# An antibody Fv against a DUF4286 family protein

The target is a DUF4286 family protein from a Chitinophagaceae bacterium: MIVYNITMQVSWAVHVAWRQWLADEYLPAILATGLFTHYQLVRVMEVDEEEGATYAMQLYSSDIQTFREFRNSHLPGLQNIERNLWGDNVFSFNSLMEVIN

The starting binder is an antibody Fv: VH: DVQLQESGPSLVKPSQTLSLTCSVTGDSISLNSWSWIRKFPGNRLEYMGFVNIAGGTKYNPSLKSRISITRDTSKNQYYLDLNSVTTEDTATYYCANYPLRYWGQGTLVTVSA VL: DIVLTQSPATLSVTPGNSVSLSCRASQSIGIFLHWYQQKSHESPRLLIKYISTLASGIPSRFSGSGSGTDFTLSINSVETEDFGMYFCQQIFSFPYTFGGGTKLEIK

Co-folded model of the target and the binder:
């Protein structure tokens, strides 16, 4: 089981619009790929929130080959949309992890 | 509900600037991304460009030197300026929101001497 | 620019029958394909997002499928209000190009 984690720092200026977009566009697009078995969206607590809020989306893929399909075929499109809509108001980091238990 | 309405001239002479206004009701233009699309005779659609929530713009490379998209948040309007028009710019022009769910009714602009 | 090729250019159908409309992309575009309907003297209407997600208010007789470069819009039991133009659009990479359209007309 592979976990693709996307941490997103979202400025307060766009936060309300970004939350709506996440629910209406970004998450549905990711799930429409059919490449993840489940997901978890969390807000990161006990961090500096002066400039905005921090969220993490944890996407669970059955194996590394399924994740690589997402990365090669779909992720560039998601990143292009994100960049075009939000610019510097949303800053993303990612990590690829394996479930050990 | 969100409503969009295009307004502007229906006839423009070659070499002039085509200027259109999109008036928006039911939403604030400062809270979304807004697009211009045109439909040529013969049913070809062209995505012209957008202004995003931060006021940033992106333009179709075929139009980049001639196109400008701006907005006035106090009037809840956004605008298209297309410079140096030719008869090939004759089209129906649409404004639309992101994700192209709500469209204006479209306005036919003819470029003719 | 990513080119979208729609086929057939015109499709004649008797109401009550089912149809499929094709859209092919010049490169892989992932799930980043939308479908629009445009009736005479009306603006385009968003039908389907991301290959297969119905837009709000769209009847369930519309469905989408496909992957990579080959995409299909299906209309089960065509109704008289369904006649008009249908366009696909890619949103994988700017500029967000449209297909040339398929005209759905009464047989």
């Amino acid at each position: 089981m592979i976990v693709y984690n996307i941490t997103m720092q979202v400025s307060w200026a766009v936060h309300v619009a970004w939350r709506q977009w996440l629910a209406d566009e970004y998450l549905p697009a990711i799930l429409a790929t059919g490449l993840f078995t489940h997901y978890q969206l969390v807000r990161v607590m006990e961090v500096d929130e002066e400039e905005g809020a921090t969220y993490a989306m944890q996407l669970y893929s059955s194996d590394i080959q399924t994740f690589r399909e997402f990365r090669n075929s779909h992720l560039p499109g998601l990143q292009n949309i994100e960049r075009n809509l939000w610019g510097d108001n949303v800053f993303s980091f990612n990590s690829l992890m394996e479930v050990i238990n | 509900d969100v409503q969009l309405q295009e307004s502007g001239p229906s006839l423009v002479k070659p070499s002039q600037t085509l200027s259109l206004t999109c008036s928006v009701t039911g939403d604030s233009i400062s809270l979304n991304s807004w697009s211009w699309i045109r439909k040529f005779p013969g049913n070809r659609l062209e995505y012209m460009g957008f202004v995003n929530i931060a006021g940033g713009t992106k333009y179709n490379p075929s139009l980049k030197s001639r196109i400008s998209i701006t907005r006035d948040t106090s009037k809840n309007q956004y605008y298209l300026d297309l410079n140096s028009v030719t008869t090939e710019d004759t089209a129906t022009y649409y404004c639309a929101n992101y994700p192209l769910r709500y469209w204006g009714q479209g306005t036919l602009v003819t470029v003719s001497a | 620019d990513i080119v979208l090729t729609q086929s057939p250019a015109t499709l004649s159908v008797t109401p009550g029958n089912s149809v499929s409309l094709s859209c092919r992309a010049s490169q892989s575009i992932g799930i980043f394909l939308h479908w629009y309907q445009q009736k005479s003297h009306e603006s385009p209407r968003l039908l389907i997002k991301y290959i297969s997600t119905l837009a709000s208010g769209i009847p369930s007789r519309f469905s989408g499928s496909g992957s990579g470069t080959d995409f299909t819009l299906s209309i089960n039991s065509v109704e008289t209000e369904d006649f008009g133009m249908y366009f696909c659009q890619q949103i994988f990479s700017f500029p967000y190009t449209f297909g040339g359209g398929t005209k759905l007309e009464i047989k």

The site is mostly helical, spanning target residues Ala13 to Thr33 and Ser73 to Trp86, with Asn89 in a loop. Binder residues are marked HC (heavy chain) or LC (light chain) and numbered sequentially along each chain; unmarked residues belong to the target. All structures and binding effects here come from computation, not measurement. Each mutant is built on and compared with the running best, initially the starting Fv.

## Around Glu25 and Leu85

The first mutant has glutamate in place of LC Tyr50, which hydrogen-bonds to Glu25 and packs against Ala29, and valine in place of LC Phe94, which grazes Asn84. The pair is predicted to impair binding severely, and no reliable pose emerges. A carboxylate beside Glu25 may be repelled, though neither substitution is tested alone.

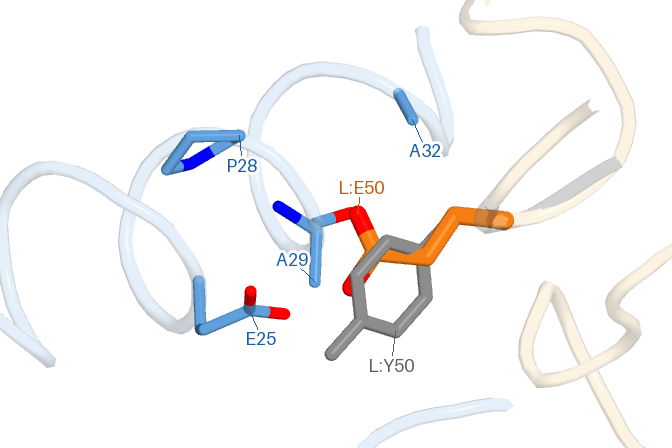
Glutamate in place of LC Tyr50, overlaid on the earlier pose near Glu25 and Ala29, with the old side chain gray, the new one orange and target residues blue. Each close-up shows one of several predicted models, with close polar atoms joined by dashes; some don't hold up in repeat predictions, and the text doesn't count them.

Next come isoleucine in place of HC Ser33, leucine in place of HC Phe50, glutamate in place of HC Tyr98 and leucine in place of LC Ile31. In that order, the old residues brush Leu85, rest on Asn84, cover Trp21 and Leu85, and meet Ala29, Thr33 and His74. This mutant underperforms badly in silico. Its pose is uncertain, but putting a charge against nonpolar Trp21 and Leu85 is one plausible cost.

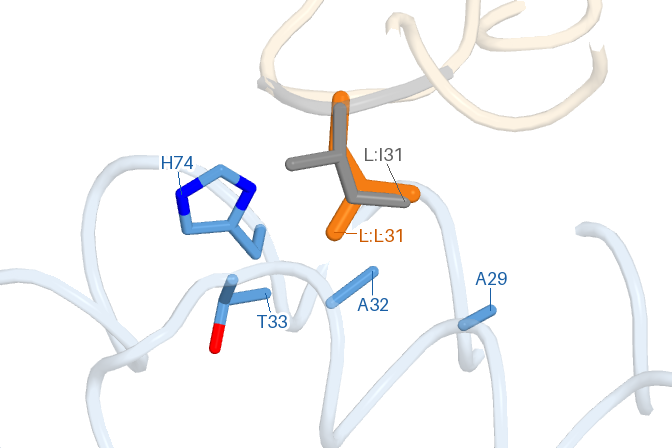
Leucine in place of LC Ile31, with Ala29, Ala32, Thr33 and His74.

Phenylalanine in place of HC Tyr98 removes only the hydroxyl from the residue covering Trp21 and Leu85. The substitution is predicted to be neutral and is not kept. The ring stays on Leu85 while losing Trp21, which suggests that the hydroxyl is dispensable.

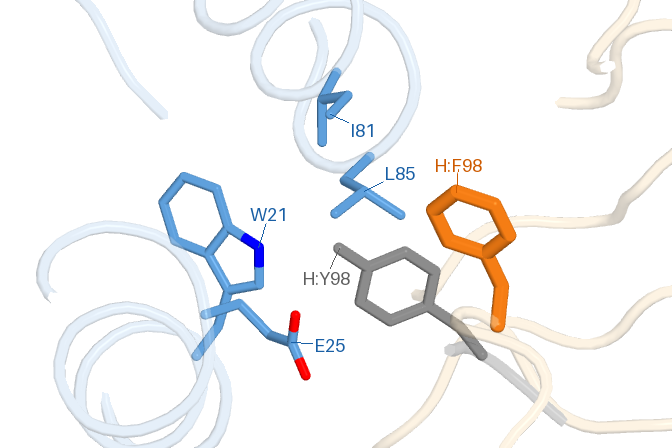
Phenylalanine in place of HC Tyr98, with Trp21, Glu25, Ile81 and Leu85.

HC Pro99 lies against Glu25, and alanine in its place is expected to reduce affinity. Alanine scarcely reaches Glu25; HC Tyr98 also loses Trp21, and LC Ile91 loses Ile81. A smaller, less constrained residue may support the surrounding packing less well.

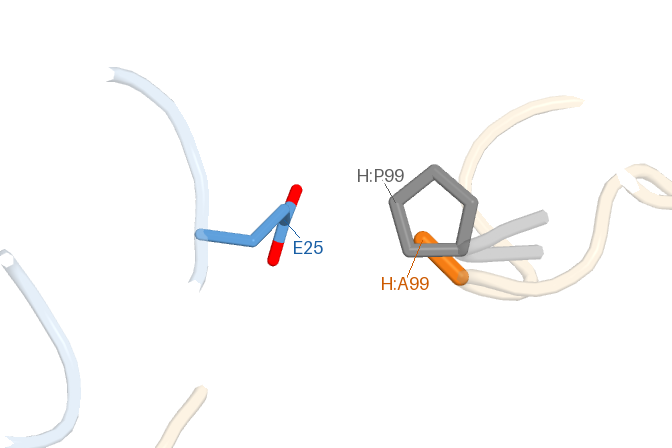
Alanine in place of HC Pro99, beside Glu25.

## CDR-L1 and CDR-L3 along the helices

Lysine in place of LC Ser93 and isoleucine in place of LC Phe94 alter residues that only skim Asn80 and Asn84, respectively. Together they are predicted to be deleterious. The new side chains are just as marginal, so the contacts do not explain the loss.

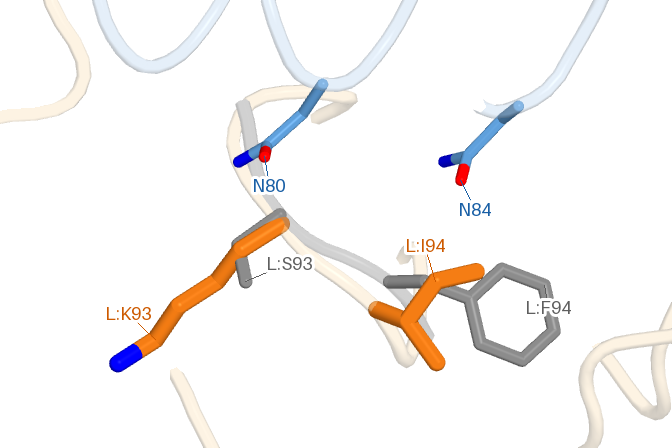
Lysine in place of LC Ser93 and isoleucine in place of LC Phe94, with Asn80 and Asn84.

Another mutant combines arginine in place of HC Ser33, at the edge of Leu85, with serine in place of LC Phe92, which covers Pro76 and Gly77 and hydrogen-bonds to Asn80 through its backbone. It is predicted to destabilize the complex greatly. With no dependable pose, either the lost ring or the bulky charge near Leu85 could be responsible.

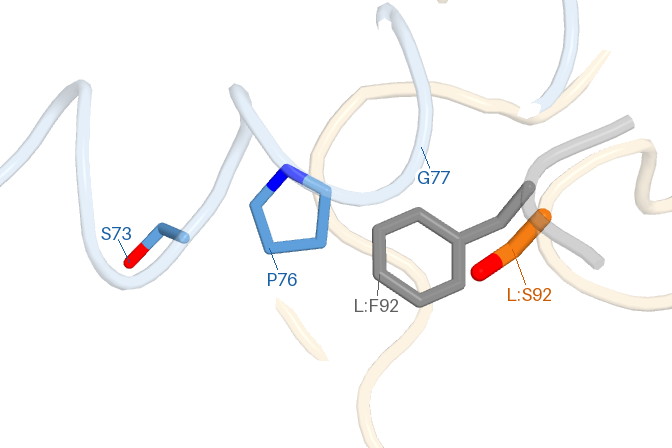
Serine in place of LC Phe92, with Ser73, Pro76 and Gly77.

Now proline stands in place of HC Leu31, aspartate in place of HC Ser33, methionine in place of LC Phe32 and threonine in place of LC Ser93. LC Phe32 spans His74, Gly77, Leu78 and Ile81; the others lightly touch Ala17, Leu85 and Asn80, respectively. The set underperforms in silico. LC Met32 retains only Gly77 and Leu78, although LC Tyr96 gains Ile81. HC Asp33 presses against Leu85, possibly an unfavorable setting for a charge.

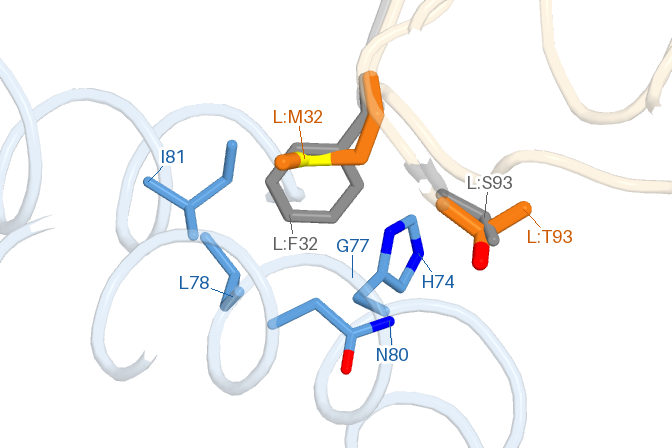
Methionine in place of LC Phe32 and threonine in place of LC Ser93, with His74, Gly77, Leu78, Asn80 and Ile81.

Glutamate in place of LC Gly30, which grazes Ser73 and His74, is paired with leucine in place of LC Phe92, the ring over Pro76 and Gly77. Affinity is expected to fall sharply, and the Fv finds no convincing placement. The glutamate may crowd the loop, or leucine may cover the helix less well.

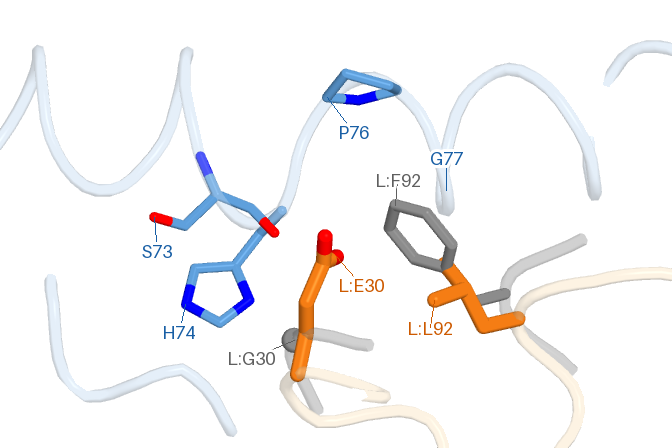
Leucine in place of LC Phe92 and glutamate in place of LC Gly30, with Ser73, His74, Pro76 and Gly77.

LC Ile31 fits against Ala29, Thr33 and His74, with a backbone hydrogen bond to His74, while LC Ile91 rests on Ile81. Phenylalanine in place of the former and methionine in place of the latter are predicted to be strongly deleterious. No trustworthy pose results. Both remain hydrophobic, so shape may be the difficulty.

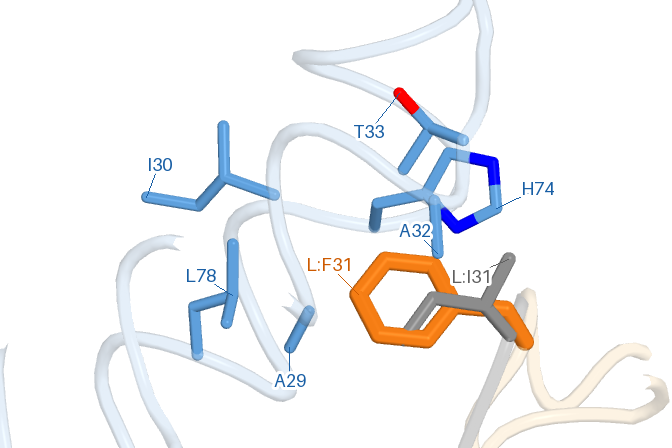
Phenylalanine in place of LC Ile31, with Ala29, Thr33, His74 and Leu78.

## From Asn89 across to Trp21 and Thr33

Isoleucine in place of HC Ala54, which just reaches Asn89, accompanies aspartate in place of LC Tyr96, a hydrogen-bond partner of Asn84. This mutant outperforms in silico and becomes the running best. HC Ile54 packs against Asn89, while LC Asp96 makes no lasting target contact. HC Tyr98 also releases Trp21, and HC Pro99 releases Glu25. The added packing may outweigh these losses, but the two substitutions cannot be separated.

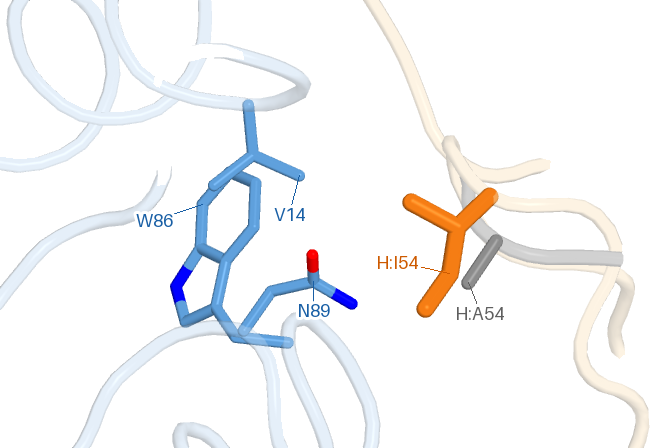
Isoleucine in place of HC Ala54, with Val14, Trp86 and Asn89.

Serine in place of LC Ile31 changes the residue lying against Ala29, Thr33 and His74. On its own, it is predicted to impair binding greatly. Serine barely reaches those partners, and HC Ile54 loses Asn89, although LC Lys49 regains a hydrogen bond to the Asp24 backbone. The position probably needs nonpolar bulk, and the earlier leucine and phenylalanine mutants, though confounded, offer no sign that other shapes serve.

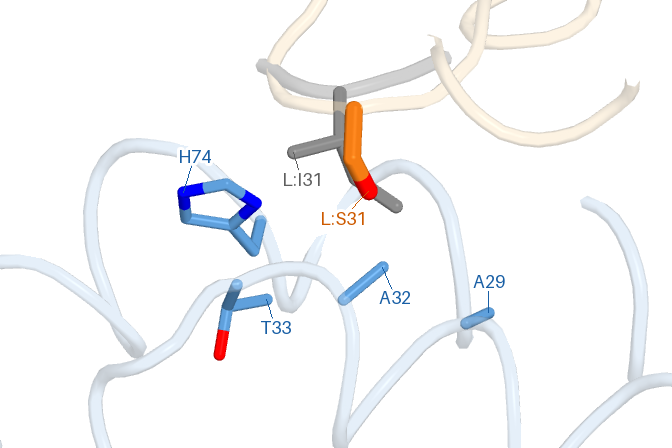
Serine in place of LC Ile31, with Ala29, Ala32, Thr33 and His74.

HC Pro99 has no steady target contact at this stage. Tyrosine in its place is expected to enhance affinity, and the substitution is carried forward. It hydrogen-bonds to Trp21 and packs against Trp21, Glu25 and Leu85; elsewhere, LC Ile31 gains Ala32 and LC Ile91 loses Ile81. A large ring with a polar tip likely fills space that proline and alanine leave open.

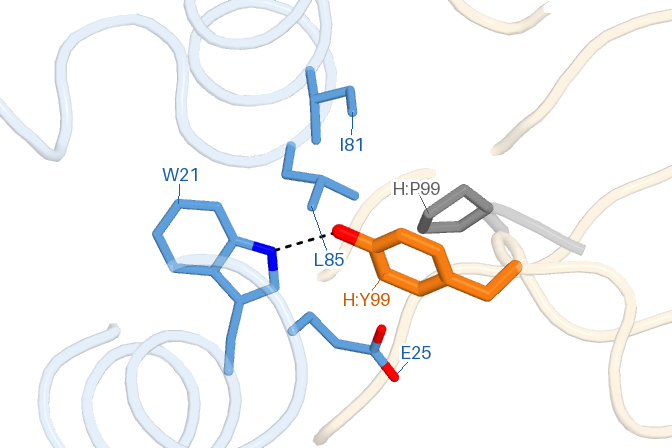
Tyrosine in place of HC Pro99, with Trp21, Glu25, Ile81 and Leu85.

## The Gly77 surface and the edges of the site

The next mutant has histidine in place of HC Leu31, tryptophan in place of HC Ser33, glutamate in place of LC Lys49 and isoleucine in place of LC Phe92. The first three old residues brush Ala17, Leu85 and Glu25, respectively, and LC Phe92 covers Pro76 and Gly77. The combination is predicted to destabilize the complex markedly. HC Trp33 reaches Trp21, Leu85 and Trp86, and LC Ile92 holds Pro76 and Gly77. However, HC His31 and LC Glu49 make no stable contact, and HC Asn52 loses a hydrogen bond to the Leu85 backbone. That loss, or repulsion near Glu25, may outweigh the new packing.

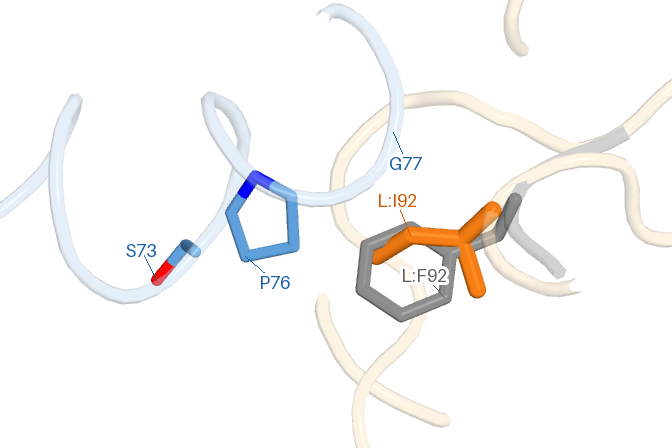
Isoleucine in place of LC Phe92, with Ser73, Pro76 and Gly77.

Phenylalanine in place of HC Leu31, near Ala17, comes with aspartate in place of HC Asn52, which rests on Leu85 and bonds to the Asn84 and Leu85 backbone. The mutant also has isoleucine in place of LC Phe32, which spans His74, Gly77, Leu78 and Ile81, and methionine in place of LC Phe92, over Pro76 and Gly77. It underperforms by a wide margin in silico, with no credible pose. One possible cause is that aspartate cannot donate hydrogen bonds to backbone carbonyls as asparagine can.

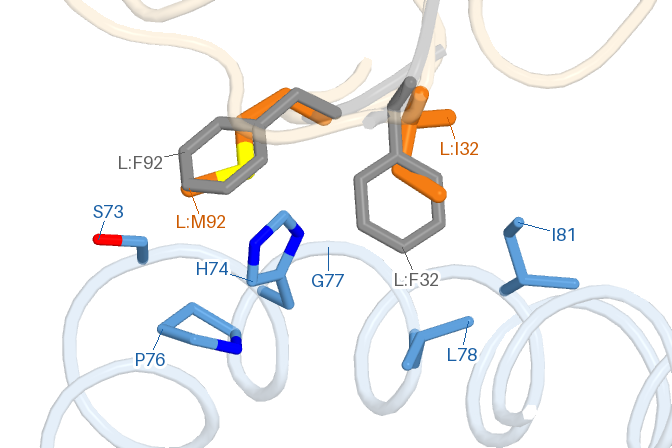
Isoleucine in place of LC Phe32 and methionine in place of LC Phe92, with His74, Pro76, Gly77 and Ile81.

Another set puts proline in place of HC Ile53, which rests on Trp86, and arginine in place of LC Ile51, which has no steady partner. It adds leucine in place of LC Phe32 and tryptophan in place of LC Phe92, the two rings meeting Gly77 and its neighbors. The set is predicted to improve binding, and all four enter the running best.

LC Trp92 spreads over Ser73, His74, Pro76 and Gly77, with a backbone hydrogen bond to Asn80, while LC Leu32 keeps Gly77 and Ile81. LC Arg51 hydrogen-bonds to the Ala32 backbone, and HC Pro53 meets Ala17 and Trp86. HC Ile54 gains Ala13 and Val14, HC Phe50 shifts from Asn84 to Leu85, and HC Asn52 gives up its Asn84 bond and Leu85 packing. Glycine leaves a helix surface open to a broad ring, which may suit tryptophan, but the credit belongs to the group.

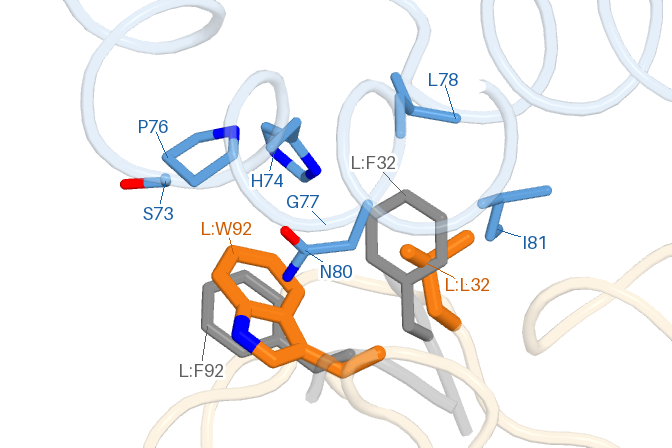
Tryptophan in place of LC Phe92 and leucine in place of LC Phe32, with Ser73, His74, Pro76, Gly77 and Ile81.

HC Gly56 makes no consistent contact with the target. Asparagine in its place is predicted to leave binding about the same and is not adopted. It only grazes Asn89, probably too lightly to matter.

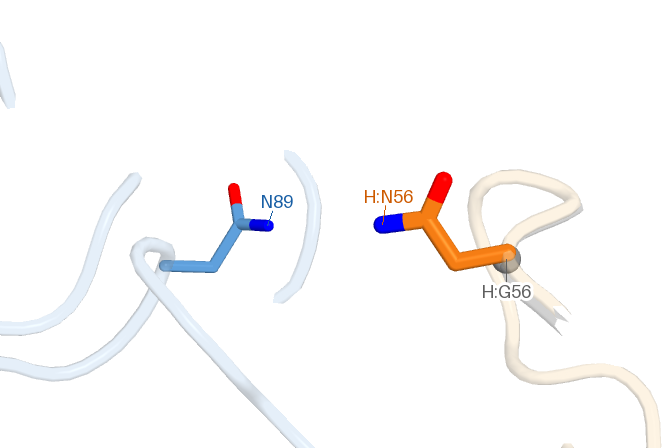
Asparagine in place of HC Gly56, beside Asn89.

Tryptophan in place of LC Arg51 exchanges the residue bonded to the Ala32 backbone. This is expected to reduce affinity. The ring hardly touches Ala32, and a new bond from LC Tyr50 to the Glu25 backbone does not compensate. Arginine's long, flexible hydrogen-bond donor seems better suited to reaching that backbone.

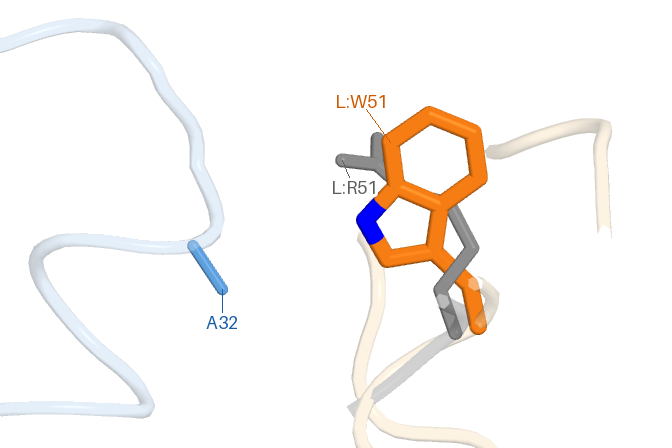
Tryptophan in place of LC Arg51, beside Ala32.

Isoleucine in place of LC Leu32, which sits on Gly77 and Ile81, moves a branch closer to the backbone. The substitution is predicted to be deleterious. Isoleucine keeps those partners and adds Leu78, so the contacts alone give no explanation; its shape may fit the loop less comfortably.

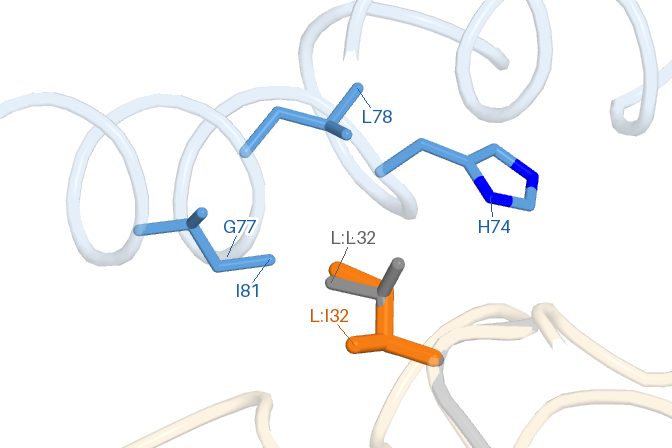
Isoleucine in place of LC Leu32, with His74, Gly77, Leu78 and Ile81.

## The whole interface

The best design overall carries HC Pro53, HC Ile54, HC Tyr99, LC Leu32, LC Arg51, LC Trp92 and LC Asp96. It far outperforms the starting Fv in silico, and its interface is modelled with confidence.

Its sequences are: VH: DVQLQESGPSLVKPSQTLSLTCSVTGDSISLNSWSWIRKFPGNRLEYMGFVNPIGGTKYNPSLKSRISITRDTSKNQYYLDLNSVTTEDTATYYCANYYLRYWGQGTLVTVSA VL: DIVLTQSPATLSVTPGNSVSLSCRASQSIGILLHWYQQKSHESPRLLIKYRSTLASGIPSRFSGSGSGTDFTLSINSVETEDFGMYFCQQIWSFPDTFGGGTKLEIK

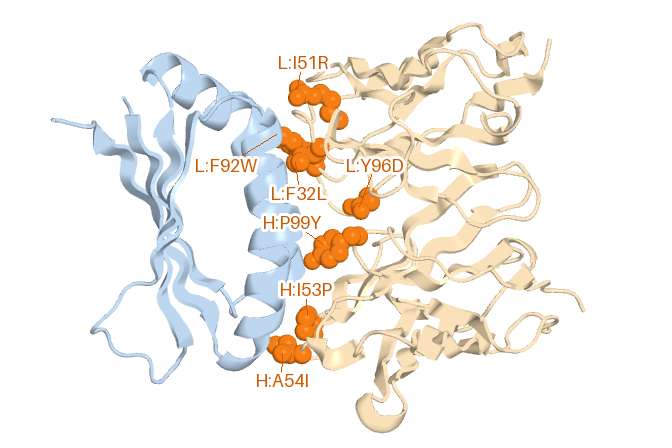
The final complex, with the target pale blue, the binder pale orange and the side chains that differ from the start as orange spheres.

The predictions favor nonpolar packing across the helices. The clearest single-substitution evidence supports LC Ile31 against Ala32, Thr33 and His74, HC Tyr99 against Trp21 and Glu25, and leucine over isoleucine at LC position 32. Either tyrosine or phenylalanine serves at HC position 98, on Leu85. LC Trp92 over Gly77, and HC Pro53 and HC Ile54 near Ala13, Val14, Ala17 and Trp86, are supported only in combinations.

Around this packing, the models favor hydrogen-bond donors: LC Arg51 to the Ala32 backbone, HC Asn52 to the Leu85 backbone, HC Lys58 to Asn84, and LC Tyr50 to Glu25, which also forms a salt bridge with LC Lys49. They disfavor small residues at LC position 31 and HC position 99, and tryptophan at LC position 51. Less certainly, since these changes never come alone, they argue against acidic side chains facing Glu25 or Leu85 and against losing the aromatic ring at LC position 92.